User: The target is MoaD, a molybdopterin synthase subunit from Chitinophagaceae: MNIIDGMKTKVLLFGQLAEAAAPEMEIFDVRDTDQLVQEINKRFPALSSMHYRIAVNKNLITENTTITNTTTVALLPAFSGG

The starting design is a 91-residue minibinder: SKELSDEEAEEFLEAAIKKLKEKKNLTDEEIKNLLFAIIKRRRFKQLKLDKKTVKEVFPEGSEEEKEFKKQLANERKKLIKEIEEFKKKLQ

Computed backbone of the complex, before any changes:
């Protein structure tokens, strides 16, 4: 169903993720959250060693999830632990 | 005796950073204190932004929003306590 190229995905980052990269960024031409994570790690390698959960369109996900043109993605750190 | 407000904590960190940066020669301990203060200032600013941004992540009034806000409040409490201990150390 994703037949449109040139997608722009808004990514919101929280806590230590935002500190390591940015509180907000735009990622282009990714079709699912696995691809999104790969692109983010390429741009900000420090994030590849950090643990976080992903929310897609206001829903926490537990597996690779499709991204569409209207998708907002959030990266949410684990605050506990220390 | 009284818990630091957000404003008091931020003002203290800013003052500590300014004072330490103005010194010509820092001891190892002073370098650690400067790094601590810079890191905590950054975390304070990010925590404030997180509280404003959470509305964009979860539906208003959702359980996920409430849970995340609770985590942010707990992180704030931990941060204030760390800053209070730091301030006592410097006195």
């Amino acid at each position: 169903m994703n037949i449109i190229d040139g997608m722009k995905t808004k990514v919101l980052l929280f806590g230590q993720l935002a500190e390591a990269a940015a509180p907000e960024m735009e990622i282009f031409d990714v079709r699912d959250t696995d691809q999104l994570v790969q692109e983010i790690n390429k741009r900000f390698p420090a994030l590849s060693s950090m643990h976080y959960r992903i929310a897609v369109n206001k829903n926490l996900i537990t597996e690779n999830t499709t991204i569409t043109n209207t998708t907002t993605v959030a990266l949410l750190p684990a605050f506990s632990g220390g | 005796s009284k818990e630091l407000s957000d404003e008091e904590a931020e003002e203290f960190l800013e003052a500590a950073i300014k004072k330490l940066k103005e010194k010509k020669n820092l001891t190892d301990e002073e370098i650690k204190n400067l790094l601590f203060a810079i890191i905590k200032r950054r975390r304070f600013k990010q925590l404030k932004l997180d509280k404003k941004t959470v509305k964009e992540v979860f539906p208003e009034g959702s359980e996920e929003e409430k849970e995340f806000k609770k985590q942010l409040a707990n992180e704030r409490k931990k941060l204030i306590k760390e800053i209070e201990e730091f301030k006592k150390k410097l006195q």

Where do they meet?

Reply: The binder's second and third helices and the loop between them cover a hydrophobic patch formed by target F14, L60, A74, L76 and F79. Helix 2 also reaches target K10, G15, A18, E19 and P23. All structures and binding changes here are computed predictions, not measurements.

User: Binder R43 in helix 2 grazes target E19, and binder Q71 in helix 3 rests on target F79. Is R43Q+Q71A predicted to bind more tightly or more loosely than the start?

Reply: Neither; predicted affinity is about the same, so the start remains the current lead. Q43 still grazes target E19 and A71 still meets target F79, suggesting that neither original side chain is essential in this design.

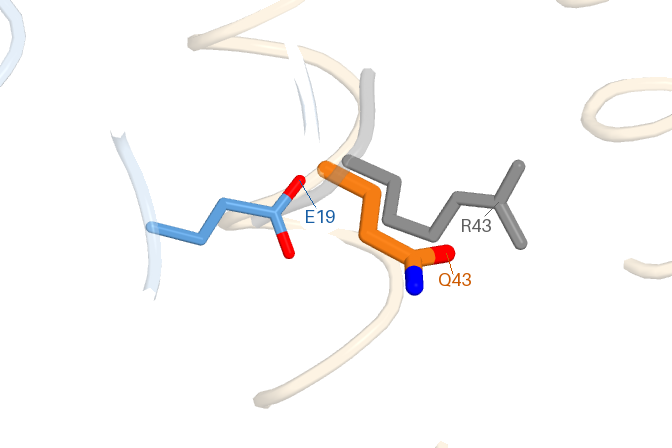
R43Q beside target E19, with the old side chain gray, the new one orange and target residues blue. The close-ups each come from a single predicted structure, whose polar contacts are dashed; only those that persist from model to model count as bonds in the text.

User: In helix 2, R42 lies against target E19, and V57 against target F14, A74 and L76. How does R42P+V57Y alter recognition?

Reply: Predicted recognition worsens sharply, and no reliable binding arrangement emerges. Proline may disrupt the helix and tyrosine may crowd the patch, but their effects cannot be separated.

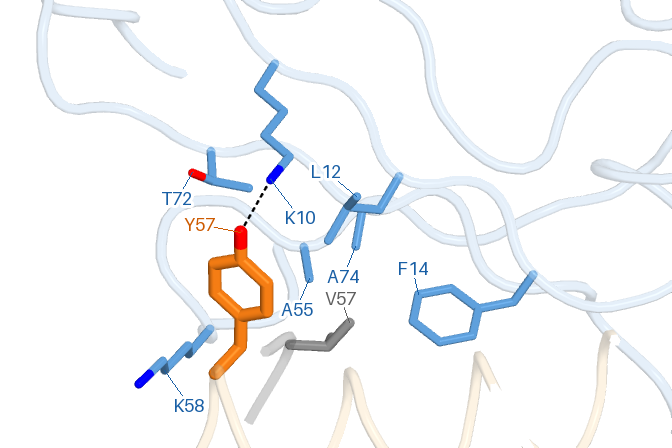
V57Y with nearby target residues, including L12, F14 and A74.

User: E75 in helix 3 contacts target F79. Does E75K lose or gain affinity?

Reply: It loses a great deal of predicted affinity, and its placement becomes uncertain. This lone swap shows that the position matters, though contact with a phenylalanine does not explain why reversing the charge costs so much.

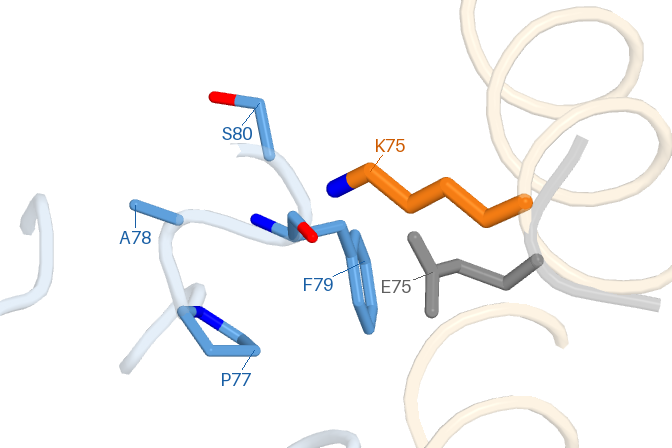
E75K laid onto the earlier design's pose, near target P77, A78, F79 and S80.

User: Binder V57 sits on target F14, A74 and L76, and binder E75 on target F79. Will the target be bound less tightly after V57M+E75L?

Reply: Yes, far less tightly in the prediction, with no dependable pose. Methionine may be too long for valine's space, and leucine lacks glutamate's polar end. Either could be responsible.

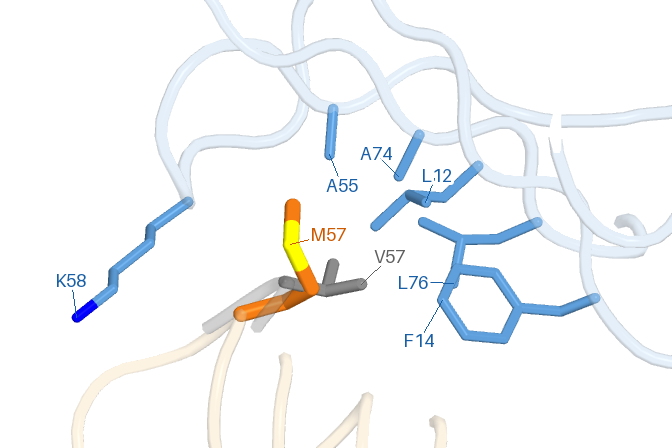
V57M among target residues including F14, A74 and L76.

User: L49 in helix 2 touches target P23, while binder V57 covers the hydrophobic patch. How does L49F+V57P change affinity?

Reply: It probably lowers it greatly, as the prediction finds no convincing fit. Proline removes a backbone hydrogen-bond donor from the helix, and phenylalanine adds bulk, so both are plausible causes.

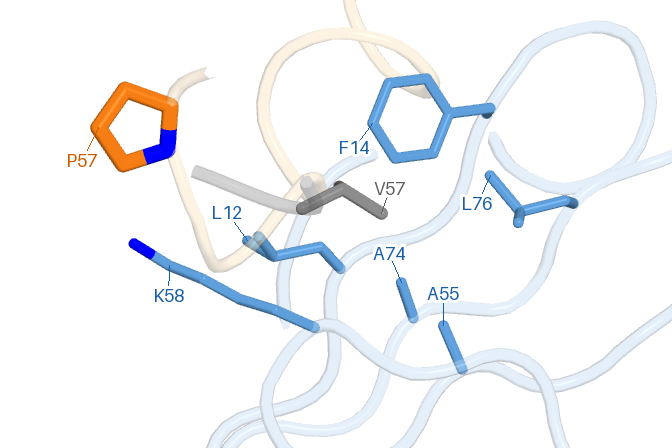
V57P overlaid on the earlier design's pose, near target F14, A74 and L76.

User: F68 in helix 3 contacts target F14, L76 and F79. My colleague expects F68M to bind more poorly. Is that so?

Reply: Yes, predicted binding is weaker. M68 keeps target L76 and F79 but misses F14. Binder V57 also loses target L76, and binder F58 loses target L60. The aromatic ring seems to organise the surrounding packing better than a flexible chain does.

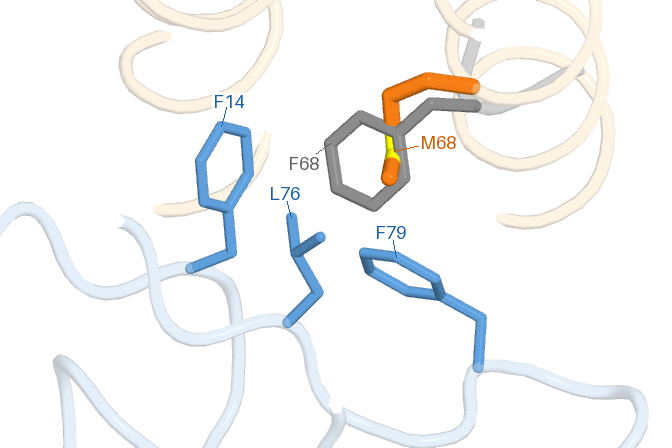
F68M with target F14, L76 and F79.

User: Binder L79 in helix 3 has no consistent target contact. Is the L79V design a tighter or a looser binder?

Reply: Tighter, by prediction, and it becomes the current lead. V79 has no consistent contact here either, so contacts do not explain the gain. The smaller side chain might let the helix settle differently.

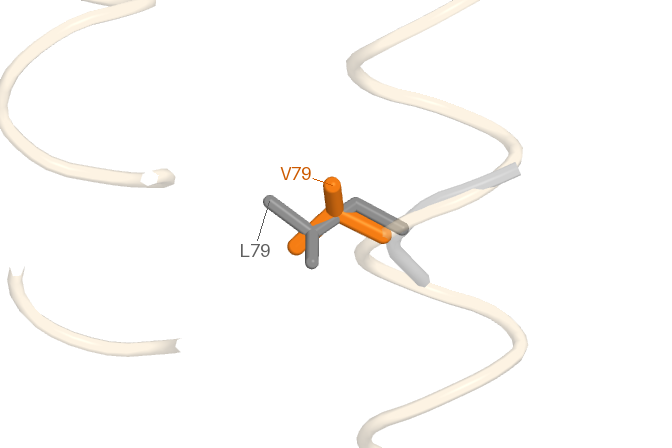
L79V, with no target residue close enough to be drawn.

User: In the binder's loop, F58 lies on target L60 and L76, and P59 on target K58. What does F58T+P59V do to recognition?

Reply: Modelled recognition becomes much worse, leaving the pose unresolved. Threonine offers less hydrophobic surface, and losing proline may loosen the loop, though neither effect is isolated.

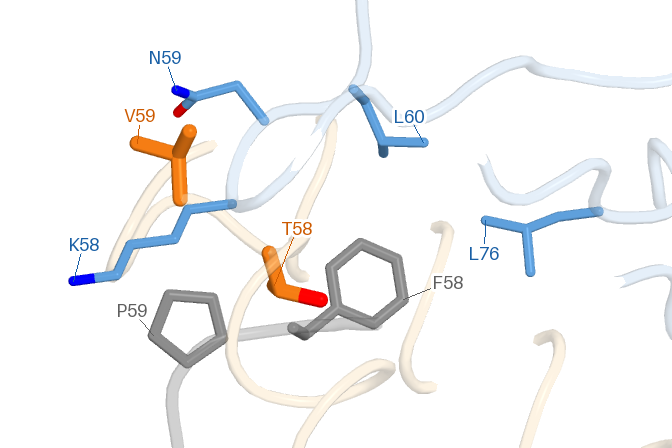
F58T+P59V with target K58, N59, L60 and L76.

User: D50 in helix 2 touches target F14 and hydrogen-bonds to the backbone of target G15. Binder F58 covers target L60 and L76. Does D50P+F58L gain or lose affinity?

Reply: It is predicted to lose heavily, with no trustworthy placement. Proline cannot make aspartate's hydrogen bond and may bend the helix, while leucine may underfill the ring's space.

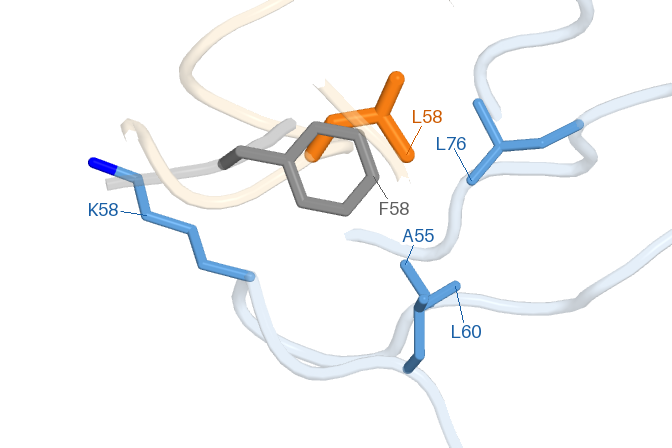
F58L laid onto the earlier design's pose, beside target A55, K58, L60 and L76.

User: K78 in helix 3 brushes the target's tail at S80, G81 and G82. Will binding be less tight after K78G?

Reply: Yes, it is expected to be less tight. G78 makes no lasting contact with the target. Glycine has no side chain to reach the tail and may also destabilise the helix.

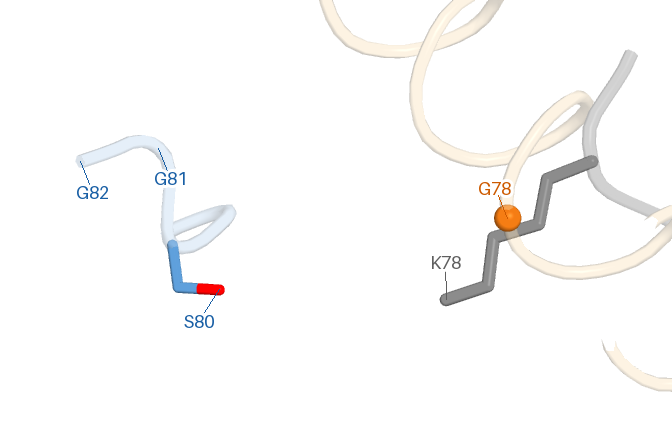
K78G with target S80, G81 and G82.

User: Binder K78 skims that tail, while E82, a turn further along helix 3, has no stable target contact. How does K78R+E82R change affinity?

Reply: It raises predicted affinity, and both swaps join L79V in the current lead. R78 only grazes target F79 and S80, and R82 has no stable contact, so the contacts explain little. Added positive charge near the target's terminal carboxylate may help, but this design cannot divide the credit.

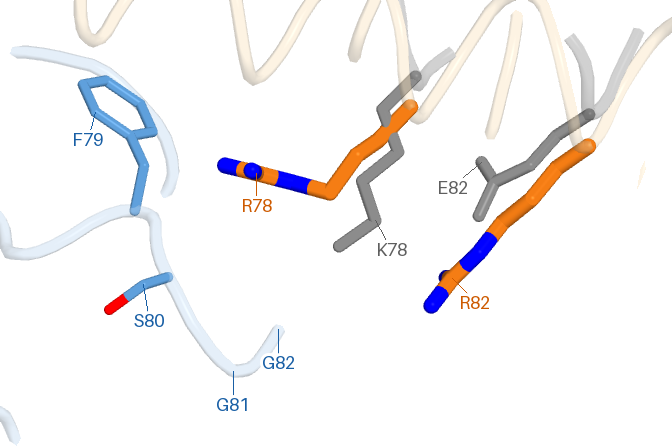
K78R+E82R with target F79, S80, G81 and G82.

User: Binder R43 now forms a salt bridge with target E19, and binder F68 contacts target F14, L76, P77 and F79. Does R43Y+F68H bind more poorly, as my colleague thinks?

Reply: Yes, far more poorly in the prediction, and its pose is uncertain. Tyrosine cannot keep the salt bridge, and histidine brings a smaller, polar ring into a hydrophobic cluster. Both may contribute.

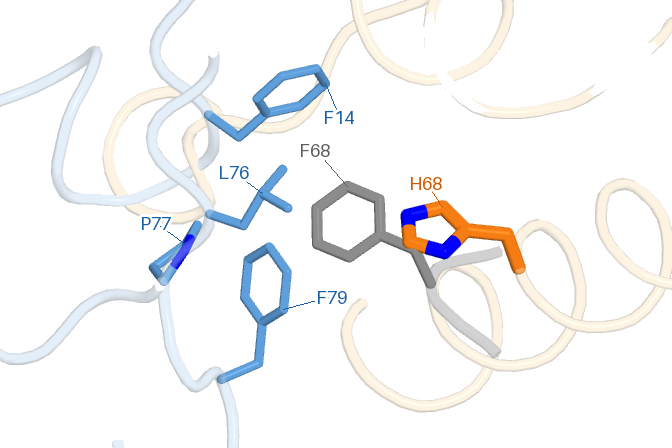
F68H overlaid on the earlier design's pose, with target F14, L76, P77 and F79.

User: Binder R43 pairs with target E19, and binder L49 touches target P23. Is R43M+L49M tighter or looser than the current lead?

Reply: Much looser, as modelled, without a reliable arrangement. Losing the charge pair may hurt, but glutamine at binder position 43 is tolerated in the earlier design, so the change at 49 is also suspect.

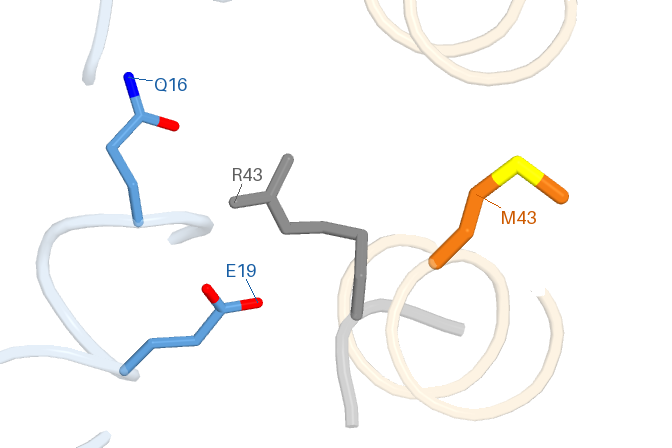
R43M laid onto the earlier design's pose, near target Q16 and E19.

User: Binder R42 rests on target E19, and binder R78 lightly touches target F79 and S80. How does R42F+R78N alter recognition?

Reply: Predicted recognition deteriorates badly, and the binder cannot be placed with confidence. Phenylalanine may suit the acidic neighbour poorly, or asparagine may be too short to reach the tail.

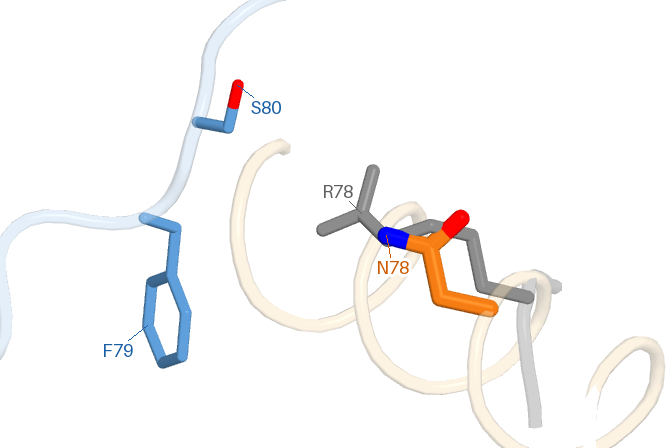
R78N with target F79 and S80.

User: E64 in helix 3 just reaches target L60. Does E64D lose or gain affinity?

Reply: It gains predicted affinity and is carried into the current lead. D64 now sits against target L60. Aspartate keeps the charge with one less methylene, which may fit this edge of the interface more neatly.

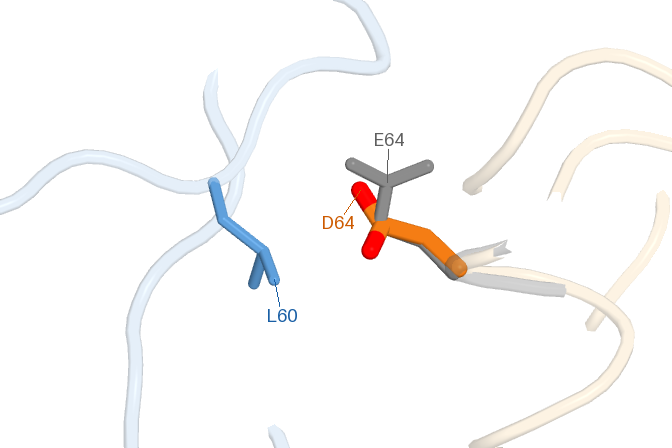
E64D beside target L60.

User: Binder E75 now touches target F79 and G81 and hydrogen-bonds to the backbone of target G81 and G82. Will the target be held less tightly after E75K in this setting?

Reply: Yes, predicted binding again falls steeply, with no settled pose. Glutamate can accept hydrogen bonds from backbone amides and lysine cannot. The starting design lacks those bonds yet also suffers from this swap, so positive charge here may be unfavourable in itself.

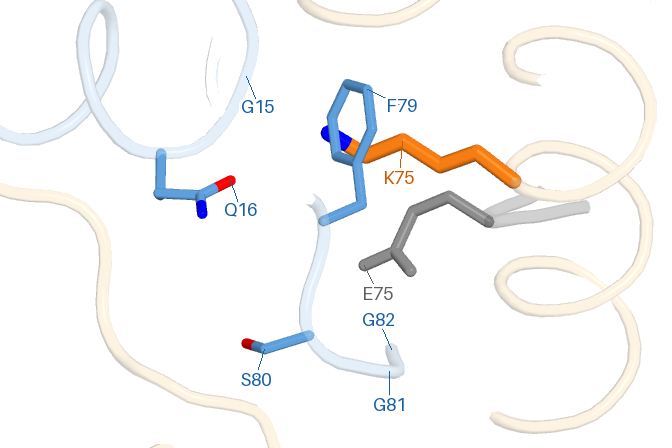
E75K overlaid on the earlier design's pose, with target residues including F79, G81 and G82.

User: Binder R78 now lies against target G81. How does R78K change affinity?

Reply: It lowers computed affinity. K78 only brushes target S80, binder K40 loses its hydrogen bond to target G82, and binder E75 loses both its bond and its packing with target G81. Arginine's broad guanidinium group may steady the tail for these other partners.

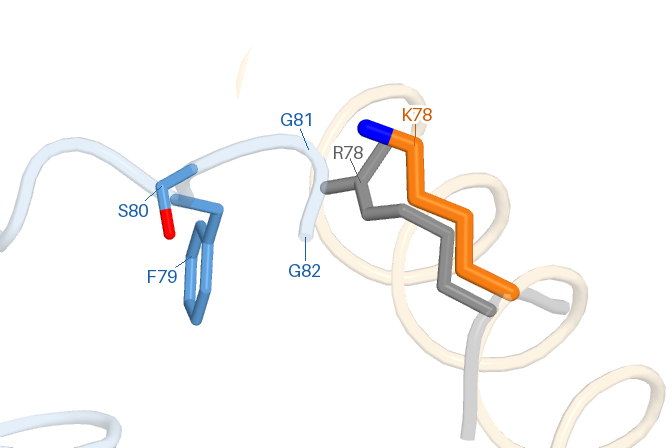
R78K with target F79, S80, G81 and G82.

User: Binder L49 contacts target P23. My colleague suspects that L49F alone weakens binding. Is that true?

Reply: Yes, predicted binding is far weaker. F49 still touches target P23, so the contacts do not explain the drop, though a rigid ring may fit awkwardly. This swap could also account for some of the loss with L49F+V57P.

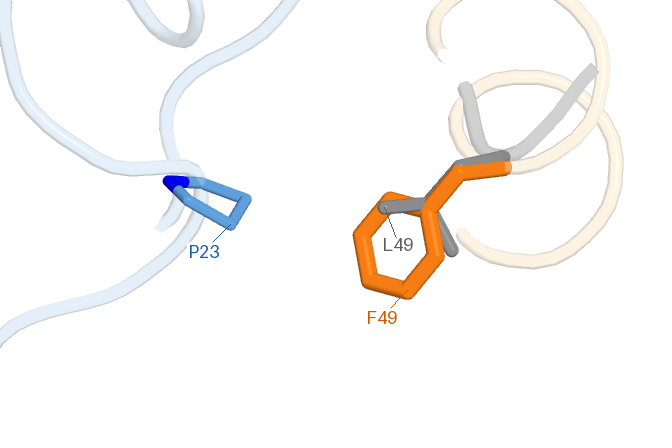
L49F beside target P23.

User: Which design is best overall?

Reply: The one carrying E64D+K78R+L79V+E82R, which has a confidently modelled interface and far better predicted binding than the start: SKELSDEEAEEFLEAAIKKLKEKKNLTDEEIKNLLFAIIKRRRFKQLKLDKKTVKEVFPEGSEDEKEFKKQLANERKRVIKRIEEFKKKLQ

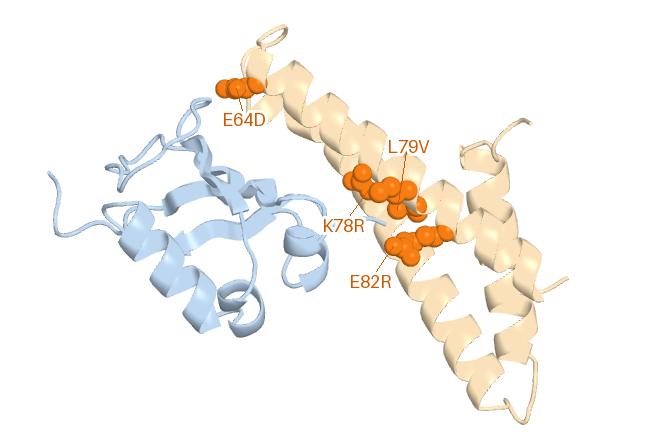
The whole final complex, with the target pale blue, the binder pale orange and side chains that differ from the start as orange spheres.

User: What does this target want from a binder?

Reply: The predictions favor a closely fitted hydrophobic centre, with binder V57, F58 and F68 covering target F14, L60, A74 and L76. The case for an aromatic ring at 68 is the clearest, since the other two change only in paired swaps. Along helix 2, they favor leucine at 49 against target P23. The best design also keeps binder D50 bonded to target G15, and salt bridges from binder R43 and E56 to target E19 and K10, respectively.

At the target's glycine tail, they favor polar side chains that can engage exposed backbone, especially glutamate at binder 75, supported by arginine at 78. In the final model, binder K40 and R82 also hydrogen-bond to the tail, and the compact binder V79 touches target G82. Beside target L60, a short aspartate suits binder 64.

The predictions disfavor lysine at binder 75, phenylalanine at 49, methionine at 68, and glycine or lysine in place of arginine at 78. Prolines in helix 2 and replacements of binder R42, V57 or F58 also look risky, though that evidence comes only from combined swaps.